Scientist: The target is the tail terminator from Pseudomonadaceae: MPIRDVQSEVIEALKTLLAPAGHVEEGDVRTMFDDEDTGLPDSLIVLQPGDTIELGFGQETPRMKNSVREQVTINIVPVTRKRQYAAELRTLRLAVKVATAGNKAGLDSVQGVQLVSFAAQPTVSPEQGRRWAFHVMPLQVTYVQPLQ

The starting nanobody, numbered sequentially along its chain, is: EVQLVESGGGVVQPGGSLRLSCAASGFTFSKEAMYWYRQAAGIERELIASINIVGSTEYVDSVKGRFTISRDNSENTMYLQMNSLRAEDTGLYYCAKLTKYISIGGRESDVGNGVWGQGTLVTVSS

Backbone model:
Amino acid sequence: MPIRDVQSEVIEALKTLLAPAGHVEEGDVRTMFDDEDTGLPDSLIVLQPGDTIELGFGQETPRMKNSVREQVTINIVPVTRKRQYAAELRTLRLAVKVATAGNKAGLDSVQGVQLVSFAAQPTVSPEQGRRWAFHVMPLQVTYVQPLQ
Amino acid sequence: EVQLVESGGGVVQPGGSLRLSCAASGFTFSKEAMYWYRQAAGIERELIASINIVGSTEYVDSVKGRFTISRDNSENTMYLQMNSLRAEDTGLYYCAKLTKYISIGGRESDVGNGVWGQGTLVTVSS
Repeated sequence: MPIRDVQSEVIEALKTLLAPAGHVEEGDVRTMFDDEDTGLPDSLIVLQPGDTIELGFGQETPRMKNSVREQVTINIVPVTRKRQYAAELRTLRLAVKVATAGNKAGLDSVQGVQLVSFAAQPTVSPEQGRRWAFHVMPLQVTYVQPLQ
Repeated sequence: EVQLVESGGGVVQPGGSLRLSCAASGFTFSKEAMYWYRQAAGIERELIASINIVGSTEYVDSVKGRFTISRDNSENTMYLQMNSLRAEDTGLYYCAKLTKYISIGGRESDVGNGVWGQGTLVTVSS
């Protein structure tokens, strides 16, 4: 039997959880809008997986052979090209918060997820000359990853 | 046990108004995006309006400014206020709960496992 990929299960669960808030795409906001004809809606939510770290490795806590604790930062990024983008982004931000309300941001259904929190949410203004504006909502997910 | 029941359809003259209701049961209504579609005879079902879990709305251009989608989470009900009705608005109006978010202009074949009501008929005739 294949070893579970808990990070992938978290990402897929987030796609399901966020569907009531808007259109969800996994990607990178810095590159996915380079083509003028993206085929994407005027507003969407981009899931942009970031860094993964192993917790406790090289520390006093013994590292286990059969599993490790990891933390991934998954950036949930509301994106819009609507003219009144500031209001649209605030609405999308709220939709994301409502969609992830509850225990472990709704990820308690993924076996092995231990802790979920939003990190500081920086304000990001659109670059001059760009059609798309975005807001970054970093979600930090701590989970147990099986190694066998 | 998931059910959607539309009501409020009828016959109206051009320029008239109707208010459609969609009563929902069997699921947590406040955690679902909701949709209105319409279907004229011989045409594929068309998404015309949507409302997400925080009340943000989208409309197809042909109804923008004339139709207003809304929701009342305390009554598990979605509404469509239709003003300035035209003959081309005639059709069967459906509410839907879908498993994917569907944007205005999306195709019906990409709706996943959705739940639909039986529809309520709107006839605009002089």

Every structure and binding outcome discussed here is computed rather than measured.

What does S103R, in the binder's CDR3, do?

Colleague: It is predicted to impair binding. The serine rests against target P41, whereas with arginine the binder has no reliable placement. The longer side chain may not fit this loop as it stands. The starting design stays.

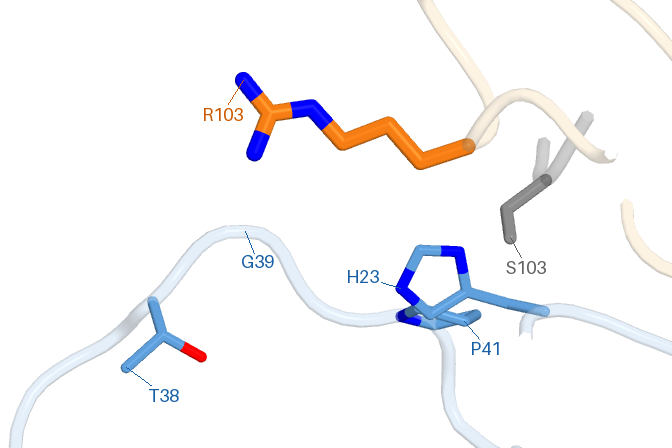
S103R near target H23, T38, G39 and P41, with the old side chain gray, the new one orange and target residues blue. Each close-up shows one of several predicted models, with close polar atoms joined by dashes; the discussion ignores those that don't recur across predictions.

Scientist: What about S103R/N113D, both in CDR3?

Colleague: That candidate comes out behind the start in the prediction. Binder N113 has no consistent contact with the target, and putting aspartate there does not rescue the arginine: the binder's position remains uncertain. Neither mutation is kept.

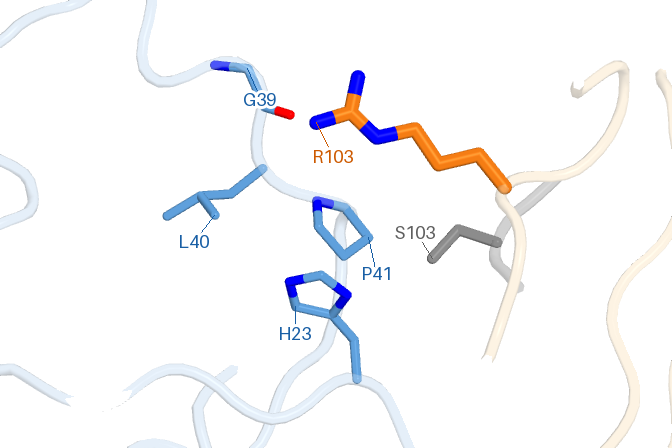
S103R overlaid on the earlier design's pose, with target H23, G39, L40 and P41.

Scientist: And K31M in CDR1?

Colleague: The modelled interface deteriorates. The lysine only grazes target P20 and A101, yet the uncharged methionine leaves no convincing bound arrangement. Such faint contacts don't explain the loss. The binder keeps K31.

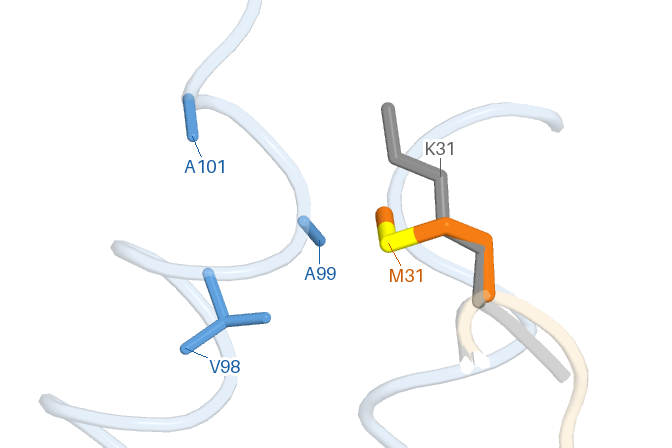
K31M beside target V98, A99 and A101.

Scientist: How does V54F, in CDR2, compare with the start?

Colleague: The prediction puts it behind. The valine sits against target L94, A95 and V98, a hydrophobic patch on a helix. Phenylalanine is hydrophobic too, but gives no dependable pose, which suggests its ring is too bulky for the space. Valine stays.

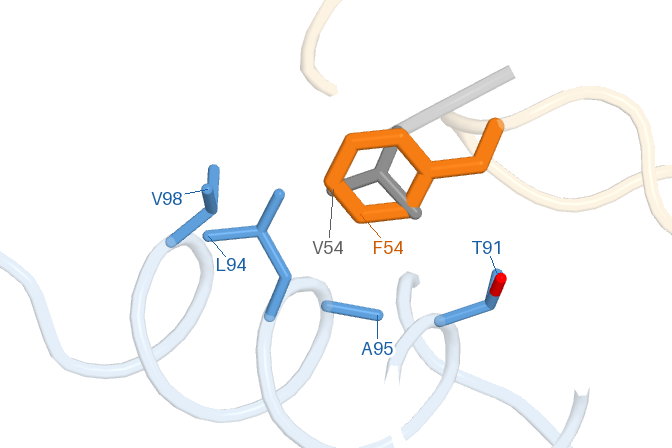
V54F with target T91, L94, A95 and V98.

Scientist: What happens with Y101W in CDR3?

Colleague: It is predicted to improve binding. Tyrosine touches target A19, A21, G22 and H23, while tryptophan concentrates on G22 and H23. Its broader ring may lie better over that loop, where glycine leaves the backbone accessible. This becomes the best design so far.

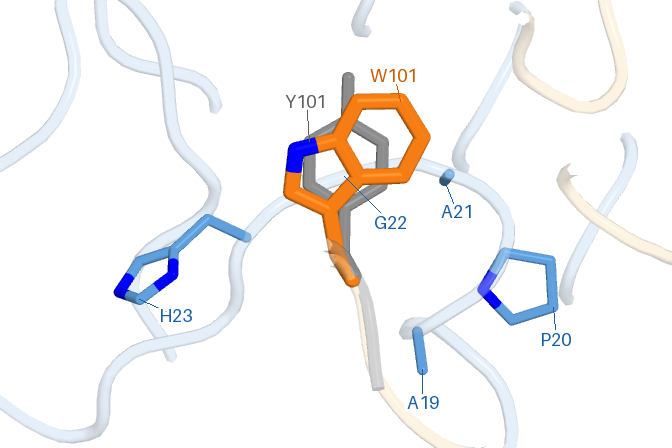
Y101W alongside target A19 through H23.

Scientist: With W101 in place, what does S103R do?

Colleague: It comes out far behind in the prediction. Here the serine just brushes target H23 and P41, and the arginine candidate finds no settled position. With so little contact to lose, trouble accommodating arginine seems the likelier cause. Only Y101W carries forward.

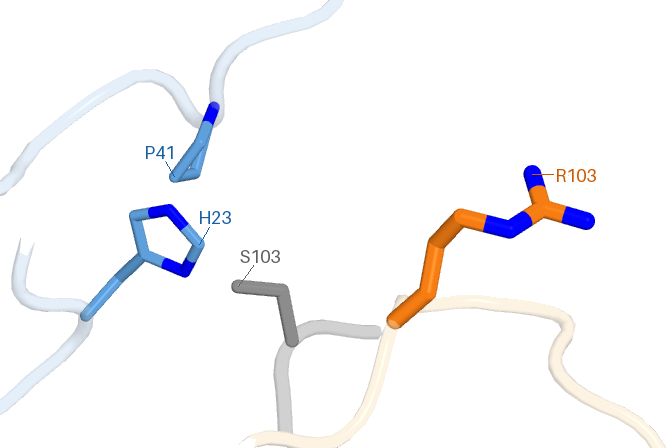
S103R superimposed on the earlier design's pose, near target H23 and P41.

Scientist: And the CDR3 pair K100M/W101I?

Colleague: The modelled interface deteriorates sharply. Binder K100 makes only glancing contact with target A19, while W101 lies on G22 and H23. With both replaced, the binder cannot be placed reliably. Trading a flat ring for branched isoleucine is a plausible cause, but the two mutations aren't separated. Both are dropped.

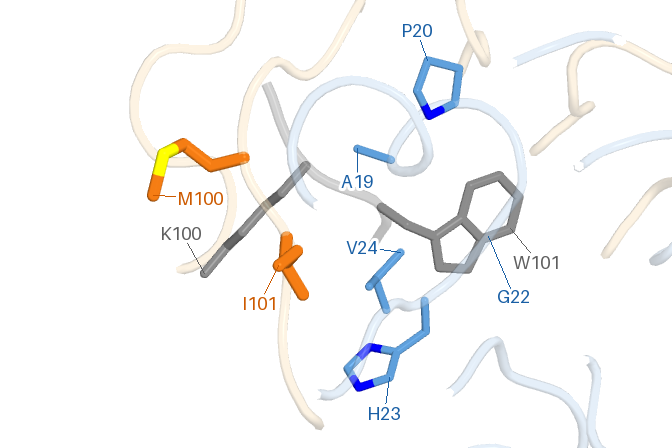
K100M/W101I laid onto the earlier design's pose, with target A19, G22 and H23.

Scientist: What about I102P/I104P in the same loop?

Colleague: This candidate comes out ahead in the prediction. Neither isoleucine engages the target steadily, nor does the new P102, but P104 settles against target L40 and P41. The pose also shifts, and CDR2 gains contacts: binder N52 leans on target A21, V54 reaches target T91, and S56 hydrogen-bonds to target E88. Proline restricts the backbone, so the pair may hold CDR3 in a more suitable shape, though neither can take the credit alone. The best design so far is now Y101W/I102P/I104P.

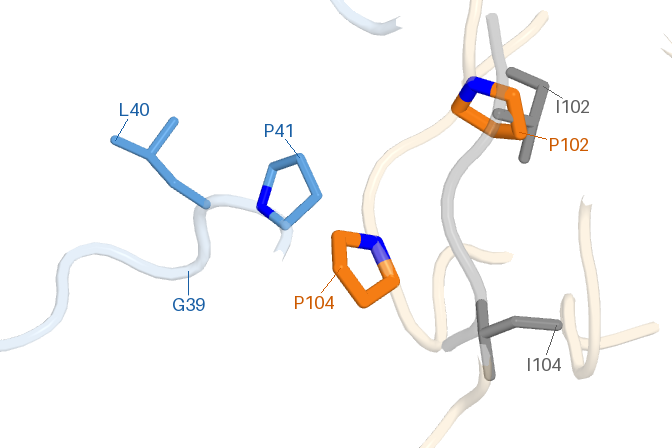
I102P/I104P with target G39, L40 and P41.

Scientist: How does N52D, in CDR2, fare on that design?

Colleague: It is predicted to impair binding severely. The asparagine lies against target A21 and hydrogen-bonds to its backbone, while aspartate yields no trustworthy pose. The two are similar in size, but aspartate cannot donate a side-chain hydrogen bond and brings a charge that may be costly to bury. N52 stays.

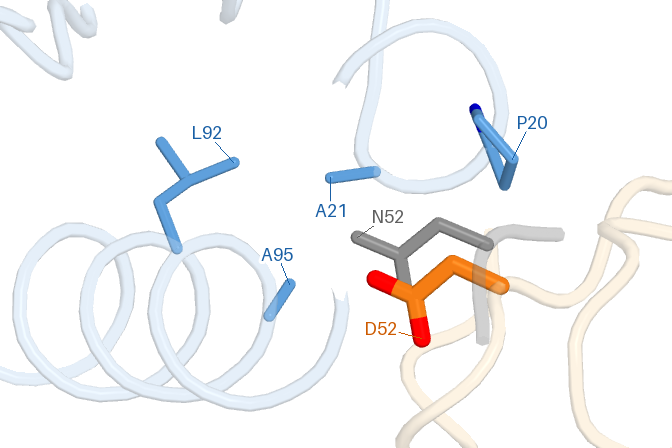
N52D near target P20, A21, L92 and A95.

Scientist: And the opposite charge, N52R?

Colleague: That falls far behind in the prediction too. No well-defined complex emerges to replace the asparagine's contact with target A21. Arginine can donate hydrogen bonds but is much longer, so together these candidates suggest a site for a compact, neutral, polar side chain. Asparagine is retained.

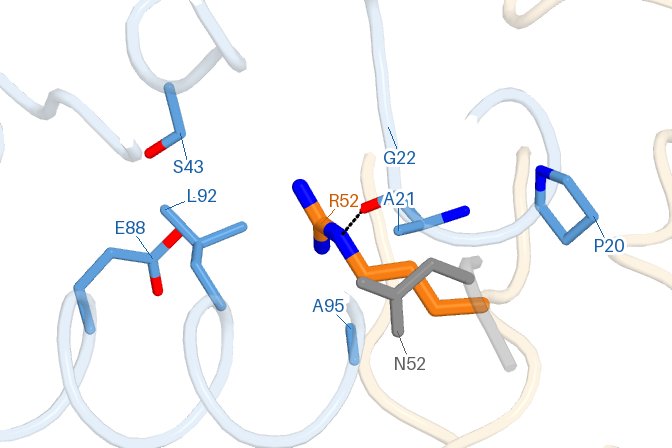
N52R with target P20, A21, E88 and L92.

Scientist: What does W101Q do in CDR3?

Colleague: The modelled interface deteriorates greatly. Tryptophan covers target A21, G22 and H23 in the best design so far. Glutamine instead touches A19, H23 and V24 and hydrogen-bonds to the backbone of G22 and V24, while binder S56 loses its bond to target E88. The new polar contacts apparently cannot replace a broad aromatic face, so W101 stays.

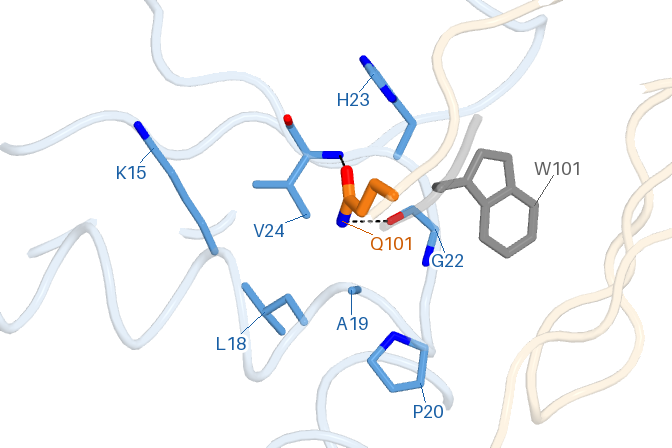
W101Q beside target A19, G22, H23 and V24.

Scientist: What about E58Q/W101E, spanning CDR2 and CDR3?

Colleague: The prediction places it far behind. Binder E58 contacts target P41 and D42 and hydrogen-bonds to the backbone of D42 and S43, despite D42's matching negative charge. This candidate neutralizes E58 and swaps the ring over target A21, G22 and H23 for an acid, leaving its placement uncertain. Given W101Q, losing the ring could be enough, so the effect of E58Q itself is unknown. Neither carries forward.

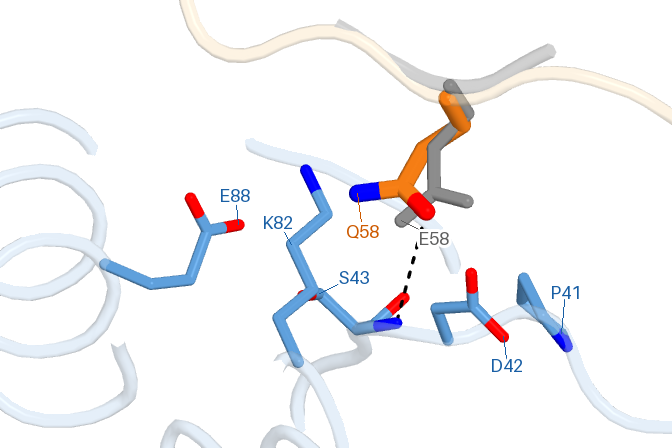
E58Q with target P41, D42, S43, K82 and E88.

Scientist: And S103R on the Y101W/I102P/I104P design?

Colleague: It is predicted to improve binding greatly. The serine has no stable target contact here, whereas arginine lies along target H23, G39 and L40 and forms a salt bridge with E25. Binder W101 also gains a backbone hydrogen bond to target H23. Only the prolines distinguish this from the earlier Y101W/S103R candidate, so they probably position the loop to let arginine reach the acid. This becomes the best design so far.

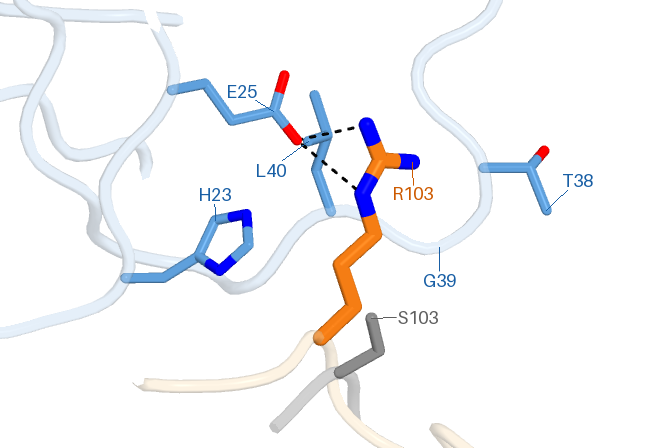
S103R among target H23, E25, G39 and L40.

Scientist: What does shortening the CDR2 acid with E58D do?

Colleague: It comes out about level in the prediction. The glutamate touches target P41, D42 and S43, bonds to the backbone of D42 and S43, and forms a salt bridge with K82, but sits near the acids D42 and E88. Aspartate keeps the P41 contact and D42 bond, and remains near D42's charge. Elsewhere, binder P104 gains contact with target L40, while R103 loses target H23. Less repulsion from target E88 may help offset the losses. E58 stays.

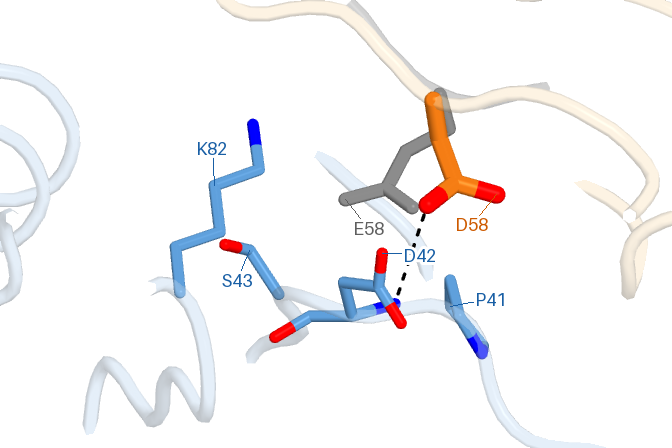
E58D near target P41, D42, S43 and K82.

Scientist: And I53D, also in CDR2?

Colleague: The modelled interface deteriorates severely. Isoleucine nestles against target P20, V98 and A99, and its backbone hydrogen-bonds to that of P20. With aspartate there is no credible bound pose, probably because a charge suits this nonpolar patch poorly. I53 is kept.

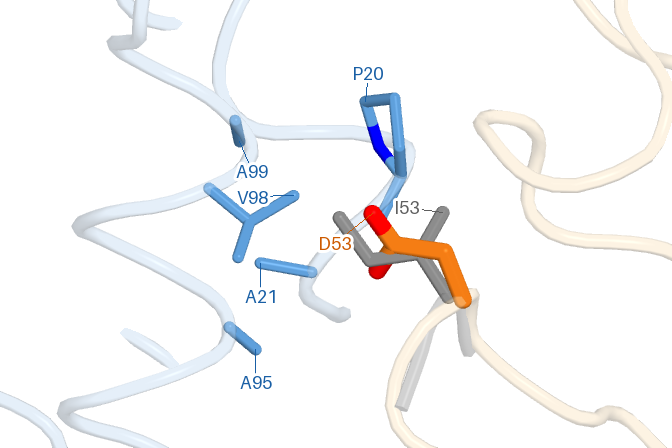
I53D overlaid on the earlier design's pose, with target P20, V98 and A99.

Scientist: Which design is best overall?

Colleague: Y101W/I102P/S103R/I104P, which comes out far ahead of the start and has a confidently predicted interface. Its sequence is: EVQLVESGGGVVQPGGSLRLSCAASGFTFSKEAMYWYRQAAGIERELIASINIVGSTEYVDSVKGRFTISRDNSENTMYLQMNSLRAEDTGLYYCAKLTKWPRPGGRESDVGNGVWGQGTLVTVSS

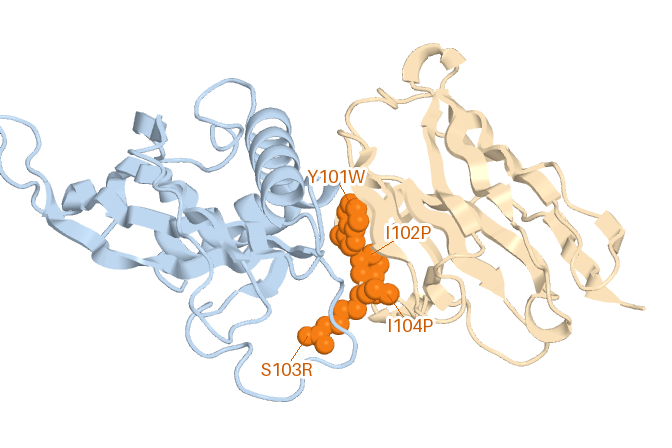
The whole final complex, with the target pale blue, the binder pale orange and side chains that differ from the start as orange spheres.

Scientist: So what does this target want from a binder?

Colleague: The predictions favor modestly sized hydrophobic side chains at binder positions 53 and 54, against target P20 and the helix face from T91 to A99, with binder A33 also meeting P20. Beside them, they favor neutral N52 bonding to the backbone of target A21. Polar contacts extend the modelled interface: binder S56 meets target E88, T57 and E58 meet target K82, and framework K64 pairs with target D42. Either acid serves at 58.

In CDR3, they favor a large aromatic at 101 over target G22 and H23, prolines at 102 and 104, and arginine at 103 reaching target E25. They disfavor charge at 52, an acid at 53, a bulky ring at 54, methionine at 31, losing the ring at 101, and arginine at 103 without the flanking prolines.